Designing a minibinder against a Nocardioides DUF1059 domain-containing protein

The starting design is a helical minibinder of 75 residues, modelled against a DUF1059 domain-containing protein from Nocardioides.

Starting design: MHVELSKRERRVVDEITDELQDEYNRLKANGLTEGDIIALYIKIVTALRKRLPGESLYKISMYAMYTIWLMMQRN

Target: MTAYAGACQDLGFICDWRVSADRRSAAVDGLVDHLNEIHATGSTSPALSAVVDSHITETPAGTSGGAHTKEHAS

The two are predicted to dock like this:
């Protein structure tokens, strides 16, 4: 099982929010949704999704992440 | 916009502004959204962290916002 993770602070925000998902797209969408809810009031864009995607970390098989999104993963 | 920068930090900001100005101009021509601005912000943060290792996240955030402001002033 591959896990995909992202951290809001890696994007330049003073924020401890993280996401973990079993699909890259789900991790991207989760972090983009977080940015829109907490750090922006506007709509998403393809440019935002693309740059967020470049900050998603892949973890090799054997690391659990599941398909769920956590707003404050620790 | 007032931001405290050393000479070295200002040079780094100007370099990043020059590097991303064309992308800013293209996004503006197509209707600059808040999502586009945040995407540019993240790219700027990434570049600043590489060139200013050890700088606080707070200052990196401020420098990135200042860089966007400079892009707006140039075009």
């Amino acid at each position: 099982m591959t896990a995909y993770a992202g951290a809001c602070q890696d994007l330049g925000f003073i924020c401890d929010w993280r996401v973990s998902a079993d699909r890259r797209s789900a991790a991207v969408d989760g972090l983009v949704d977080h940015l829109n809810e907490i750090h922006a009031t506007g709509s998403t864009s393809p440019a935002l999704s693309a740059v967020v995607d470049s900050h998603i970390t892949e973890t090799p098989a054997g690391t659990s992440g599941g398909a769920h999104t956590k707003e404050h993963a620790s | 916009m007032h931001v405290e920068l050393s000479k070295r930090e200002r040079r780094v900001v100007d370099e990043i502004t020059d590097e991303l100005q064309d992308e800013y101009n293209r996004l503006k021509a197509n209707g600059l959204t808040e999502g586009d601005i945040i995407a540019l912000y993240i790219k700027i943060v990434t570049a600043l962290r590489k060139r200013l290792p050890g700088e606080s996240l707070y200052k990196i955030s401020m420098y990135a916002m200042y860089t966007i402001w400079l892009m707006m002033q140039r075009n």

The binder sits mainly on its second helix. At one end, its E34 and D36 hydrogen-bond to the target loop running from T41 to S45. Binder I38, A39 and I42 cover a nonpolar patch that includes target L11, A47, L48 and V51, while binder R49 reaches the backbone of target Q9 and D10. From the third helix, binder L57 and Y58 meet target I14. All structures here are computed, and every verdict on binding comes from prediction rather than measurement. Edits are always to the binder, and each variant is compared with the best design so far, called the reference.

1. What does R26E/Y41R do, when R26 has no lasting target contact and Y41 lies against target G12 and F13, hydrogen-bonding to the G12 backbone? Result: The modelled interface improves, and this becomes the reference. R41 keeps the hydrogen bond and the F13 contact, while E26 stays off the target. An aromatic ring seems unnecessary at position 41, though neither edit can be credited alone.

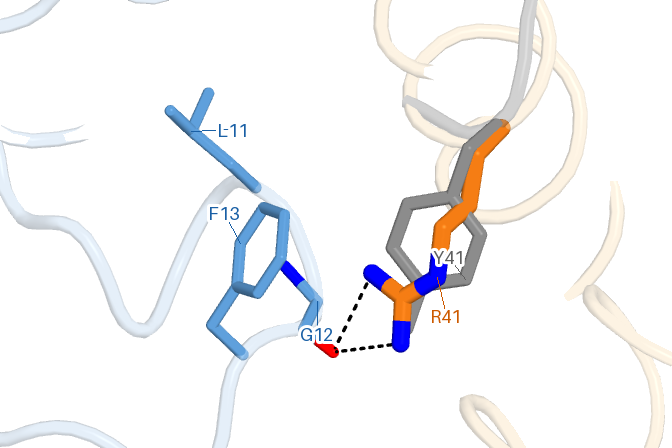
Y41R beside target L11, G12 and F13, with the old side chain gray, the new one orange and target residues blue. Only one of the repeated predictions is pictured each time, with dashes for its possible hydrogen bonds; a bond that most other predictions lack is treated as absent in the text.

2. Binder E34 now rests on target T41, and binder L57 on target G12, F13 and I14. How does E34D/L57M fare? Result: It comes out behind in the prediction and is dropped. D34 still meets T41, but M57 retains only G12, so thinner coverage of that loop may be the cost.

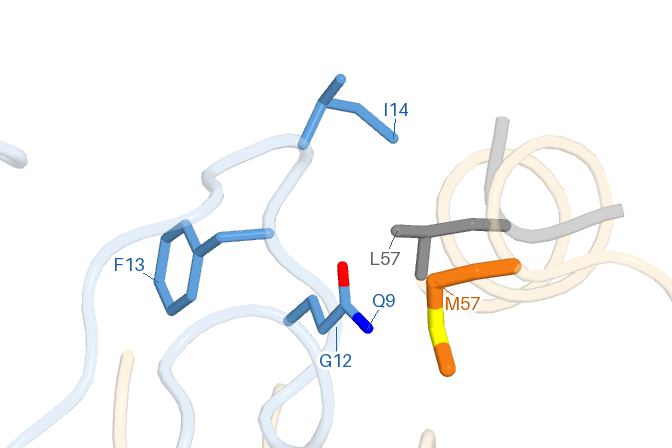
L57M beside target Q9, G12, F13 and I14.

3. What follows from I38M alone, where the isoleucine sits among target F13, T41 and L48? Result: The calculation favors it, and M38 is kept. It contacts F13 and L48, and its flexible, unbranched chain plausibly fits better between these hydrophobic residues.

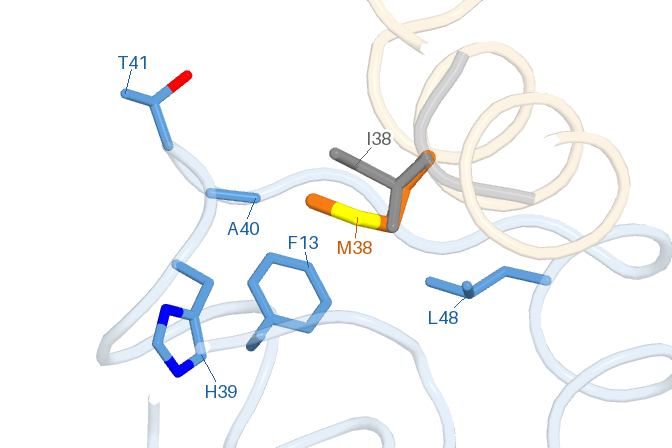
I38M with target F13, T41 and L48.

4. Binder E34 hydrogen-bonds to target T41, and binder A39 nestles against target A47 and L48. What happens with E34L/A39M? Result: The modelled interface deteriorates sharply, and the reference stands. The binder can no longer be placed reliably. Crowding at position 39 or the loss of a polar group at 34 could be responsible.

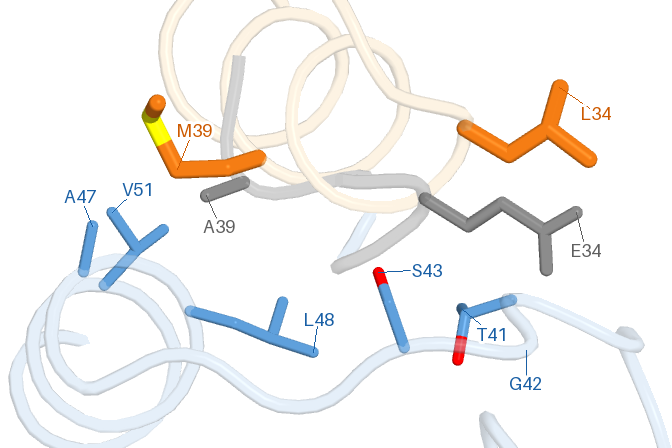
E34L/A39M with target T41, G42, A47 and L48.

5. What about I42M/Y58V, given that I42 lies against target L11 and V51 while Y58 grazes target I14? Result: The pair is strongly disfavored by the calculation and set aside. No dependable binding arrangement emerges. Isoleucine's shape may matter at the centre of the patch, but shortening Y58 could also contribute.

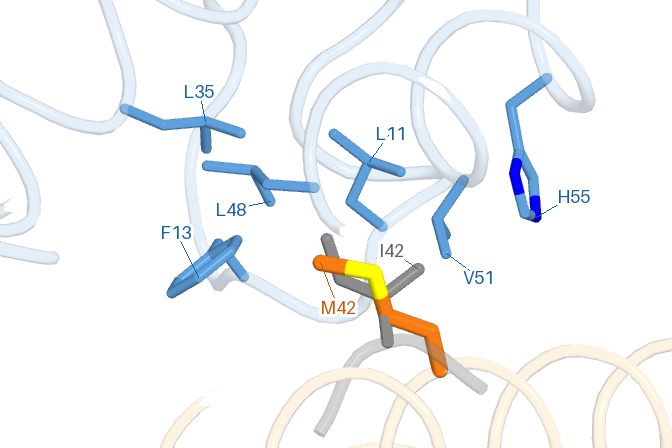
I42M among target L11, F13, L48 and V51.

6. Binder E34 hydrogen-bonds to target T41, and binder R49 to the backbone of target D10. Where does E34K/R49L lead? Result: It is expected to hurt greatly, so neither edit stays. The binder's placement becomes uncertain. Leucine cannot replace arginine's side-chain hydrogen bond, and lysine reverses a charge, so either end of the helix might be unsettled.

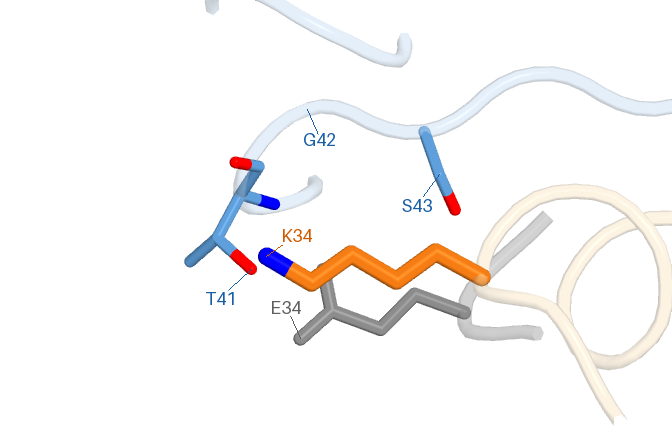
E34K, laid onto the earlier design's pose, near target T41, G42 and S43.

7. How does L27F/E34D compare, when L27 in the first helix only brushes target A47 and E34 hydrogen-bonds to target T41? Result: It comes out ahead in the prediction and becomes the reference. F27 settles against A47, while D34 only skims target T41 and S43. The larger ring may fill a gap at the interface edge, though the two effects are not separated.

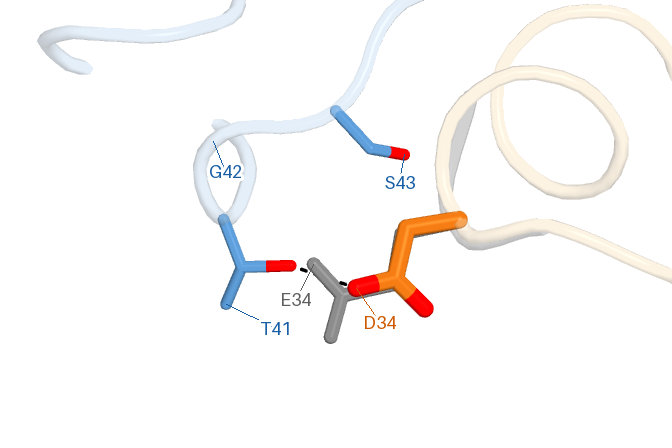
E34D beside target T41, G42 and S43.

8. Binder D34 lightly touches target T41 and S43, and binder M71 has no regular partner on the target. What does D34E/M71I bring? Result: The calculation disfavors it, and the reference is unchanged. E34 only grazes the loop, and I71 makes no lasting contact. Binder V45 and T46 gain contacts with target L11 and H55, and binder R49 forms a salt bridge with target D10, so the contacts do not explain the setback.

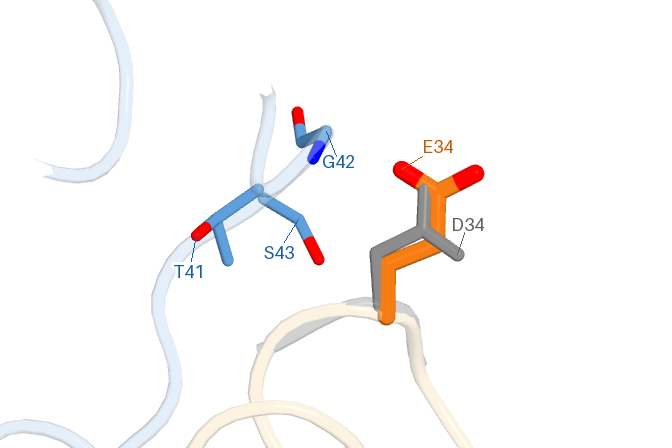
D34E near target T41, G42 and S43.

9. Neither E15 nor I44 of the binder consistently touches the target. What comes of E15R/I44S? Result: The edits are expected to help, and both carry forward. The new residues also stay off the target, but binder V45 gains contact with target L11, and binder R49 hydrogen-bonds to the backbone of target D10. An indirect adjustment of the second helix is possible.

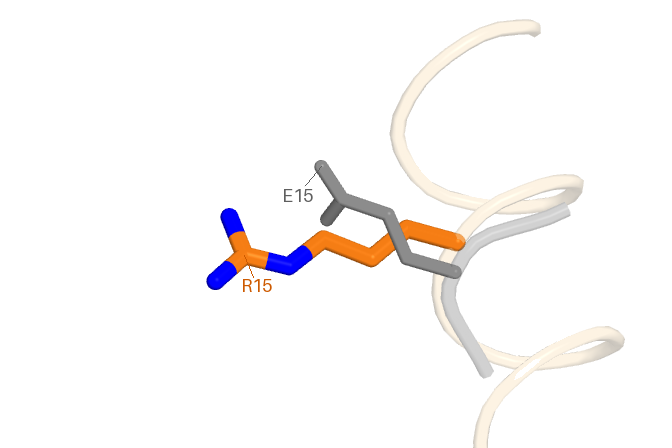
E15R, with no target residue close enough to draw.

10. What is the effect of T33H/A39M, where loop residue T33 skims target S43, T44 and S45, and A39 rests on target A47 and L48? Result: The variant falls far behind in the prediction and is discarded. It finds no reliable placement. Because variant 4 shares A39M, suspicion falls on bulk at position 39, although neither variant isolates it.

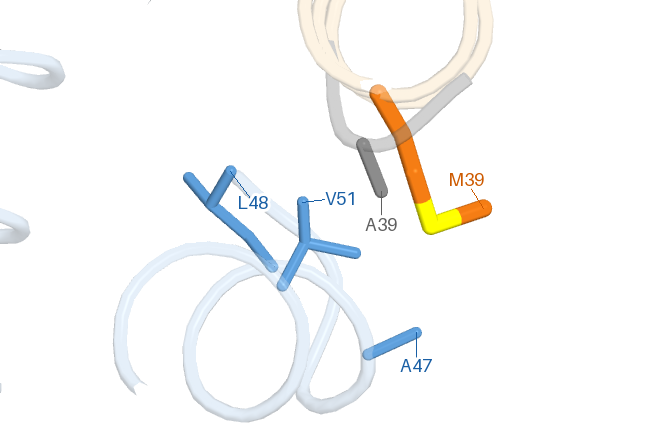
A39M facing target A47, L48 and V51.

11. And A39P alone, at that same contact with target A47 and L48? Result: The modelled interface deteriorates severely, so alanine stays. P39 still meets both residues, and binder L57 gains target Q9. However, binder F27 leaves A47, and binder D34 and G35 lose their backbone hydrogen bonds to target S43. Proline, rigid and lacking an amide hydrogen, probably distorts the start of the helix.

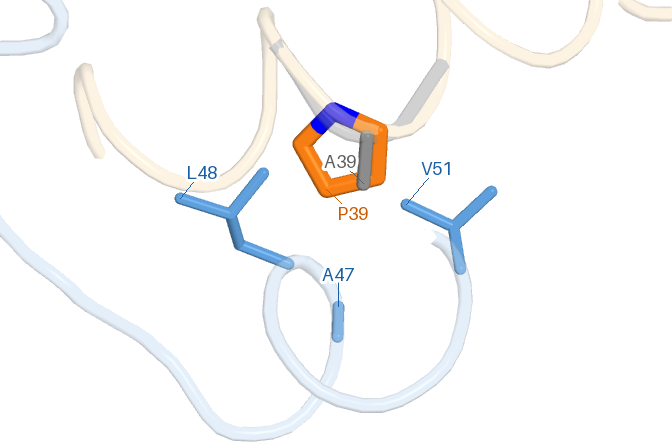
A39P facing target A47, L48 and V51.

12. Binder F27 leans on target A47, and the backbone of binder D34 hydrogen-bonds to target S43. What if F27L/D34E restores the starting residues? Result: The reversal is disfavored by the calculation and is not adopted. L27 has no lasting contact, and E34 lies against target G42. This agrees with variant 7, again without showing which position matters more.

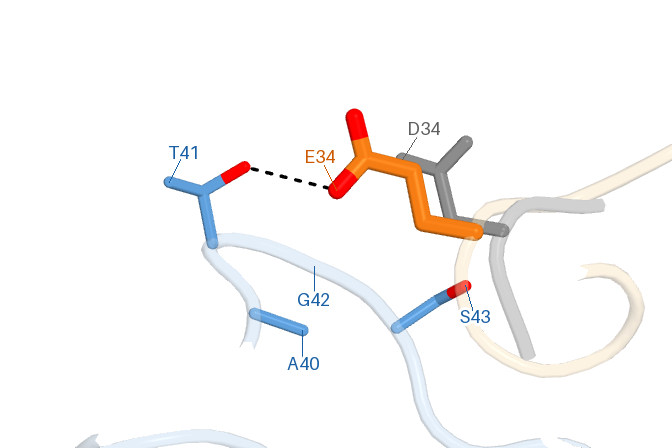
D34E with target A40, T41, G42 and S43.

13. How about D34I/Y58L, with D34 bonded through its backbone to target S43 and Y58 resting on target I14? Result: The prediction puts it far behind, and the reference holds. I34 only brushes target A40, T41 and S43, L58 scarcely reaches I14, and binder L57 loses target F13. The fit appears to loosen at both target loops.

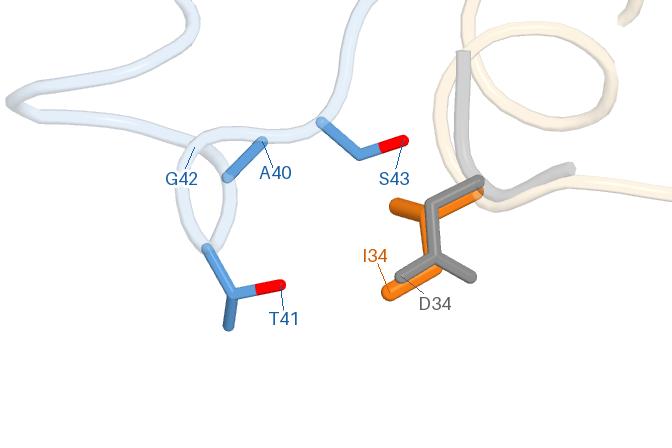
D34I with target A40, T41, G42 and S43.

14. Binder A39 meets target A47 and L48, while binder L57 spans target G12, F13 and I14. What does A39K/L57V do? Result: It is expected to hurt badly and is dropped. The model gives no trustworthy placement. Lysine may force a long, charged chain into a tight nonpolar site, and valine may be too short to span the loop.

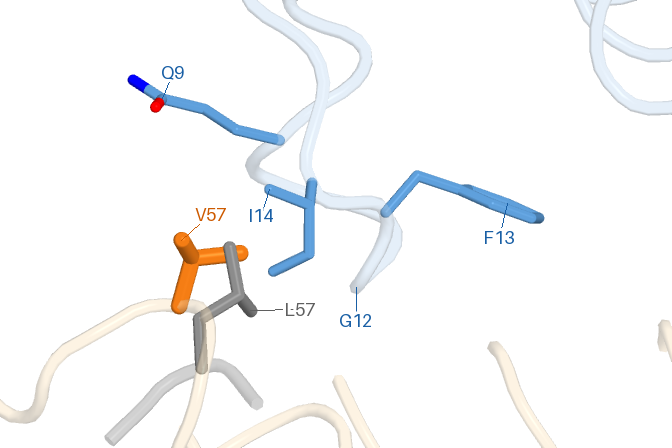
L57V beside target Q9, G12, F13 and I14.

15. What happens with Y63F/I68V, at two third-helix positions that lack any persistent target contact? Result: The modelled interface improves, making this the reference. F63 and V68 do not engage the target either, so the contacts leave the gain unexplained. A change in the binder's own packing is one possibility.

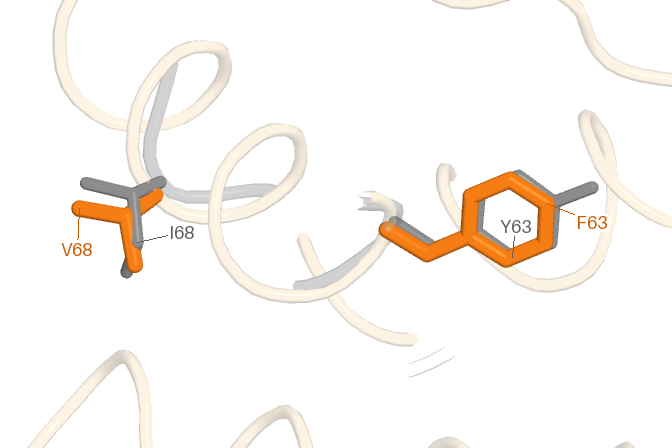
Y63F/I68V, with no target residue near enough to draw.

16. Binder D36 hydrogen-bonds to target S45, and binder M38 sits among target F13, T41 and L48. How does D36E/M38D fare? Result: The calculation strongly disfavors it, and neither edit is kept. E36 only grazes target S45 and A47. D38 keeps T41 and bonds to the backbone of target G42, but leaves F13 and L48. The binder's backbone bonds to target S43 also vanish. Lost hydrophobic contact and loop bonding probably outweigh a new salt bridge from binder R49 to target D10.

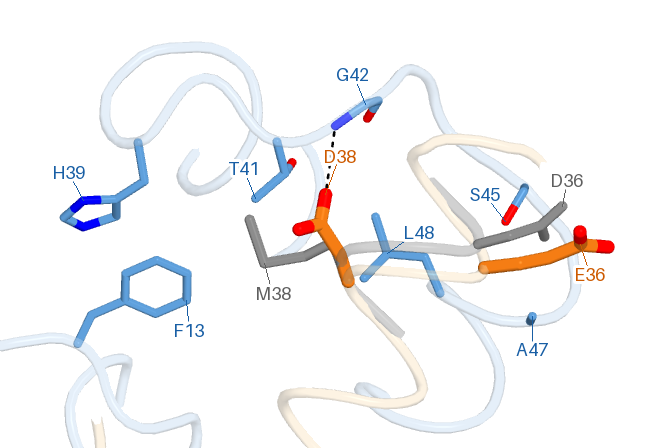
D36E/M38D with target F13, T41, G42, S45 and L48.

17. What does A39W alone do where the alanine meets target A47 and L48? Result: It comes out far behind in the prediction, and alanine remains. W39 touches only A47, binder F27 loses that residue, and binder D34 and G35 lose their bonds to target S43. Although binder R49 gains a salt bridge with target D10, the large ring probably wedges the start of the helix away.

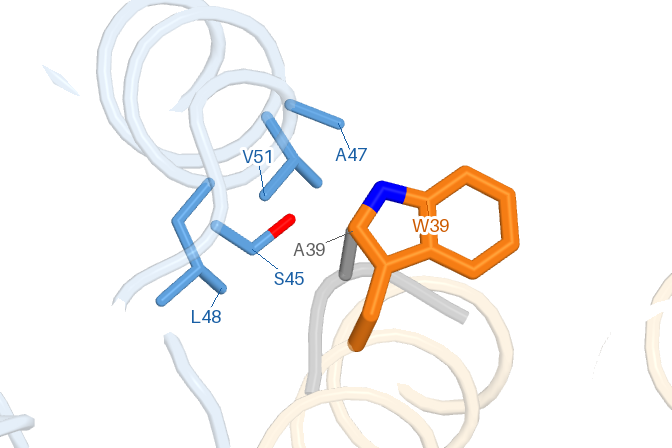
A39W with target S45, A47, L48 and V51.

18. Binder D36 hydrogen-bonds to target S45, and binder R41 lies along target F13. What follows from D36T/R41V? Result: The modelled interface deteriorates steeply, and the reference stands. The binder's position is no longer well defined. These short, branched residues may miss the old partners, and both are relatively poor helix formers.

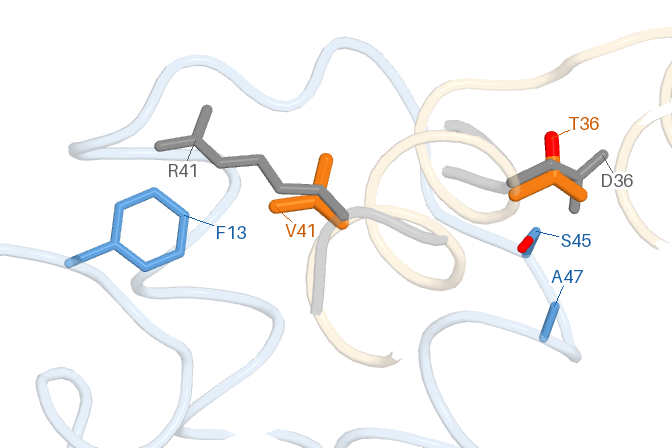
D36T/R41V, laid onto the earlier design's pose, near target F13, S45 and A47.

The best design overall is variant 15, which comes out far ahead of the start in the prediction and has a confidently modelled interface. It carries E15R/R26E/L27F/E34D/I38M/Y41R/I44S/Y63F/I68V.

Final design: MHVELSKRERRVVDRITDELQDEYNEFKANGLTDGDIMALRIKSVTALRKRLPGESLYKISMFAMYTVWLMMQRN

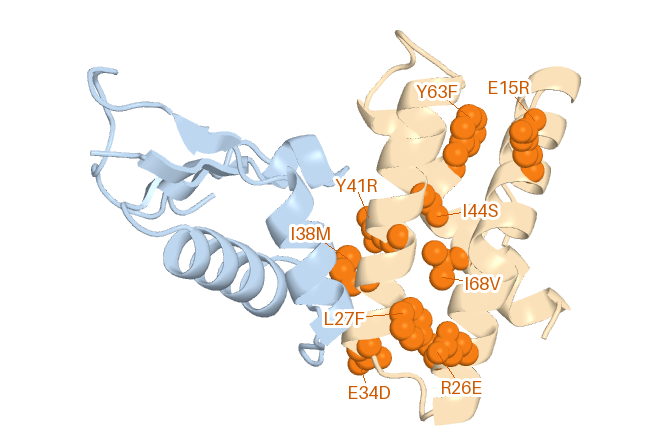
The whole final complex, with the target pale blue, the binder pale orange and side chains that differ from the start as orange spheres.

What does this target want from a binder? The predictions favor a helix that lies close against its nonpolar patch: flexible, hydrophobic M38 at target F13 and L48, small A39 at target A47 and L48, and branched I42 at target L11 and V51. Around this core, the favored design puts aromatic F27 on target A47, long R41 on target F13, and bulky L57 and Y58 along target G12 to I14.

The favored polar contacts link the backbone of binder D34 and G35 to target S43, binder D36 to target S45, binder T46 to target H55, and binder R49 and S61 to the target backbone at D10 and G12, respectively.

The predictions argue most directly against bulk or proline at binder position 39. Paired edits also caution against charge at 38, hydrophobic or positive residues at 34, and replacing D36, I42, R49, L57 or Y58, though they cannot assign individual blame. An added salt bridge is not expected to compensate for a helix that sits poorly.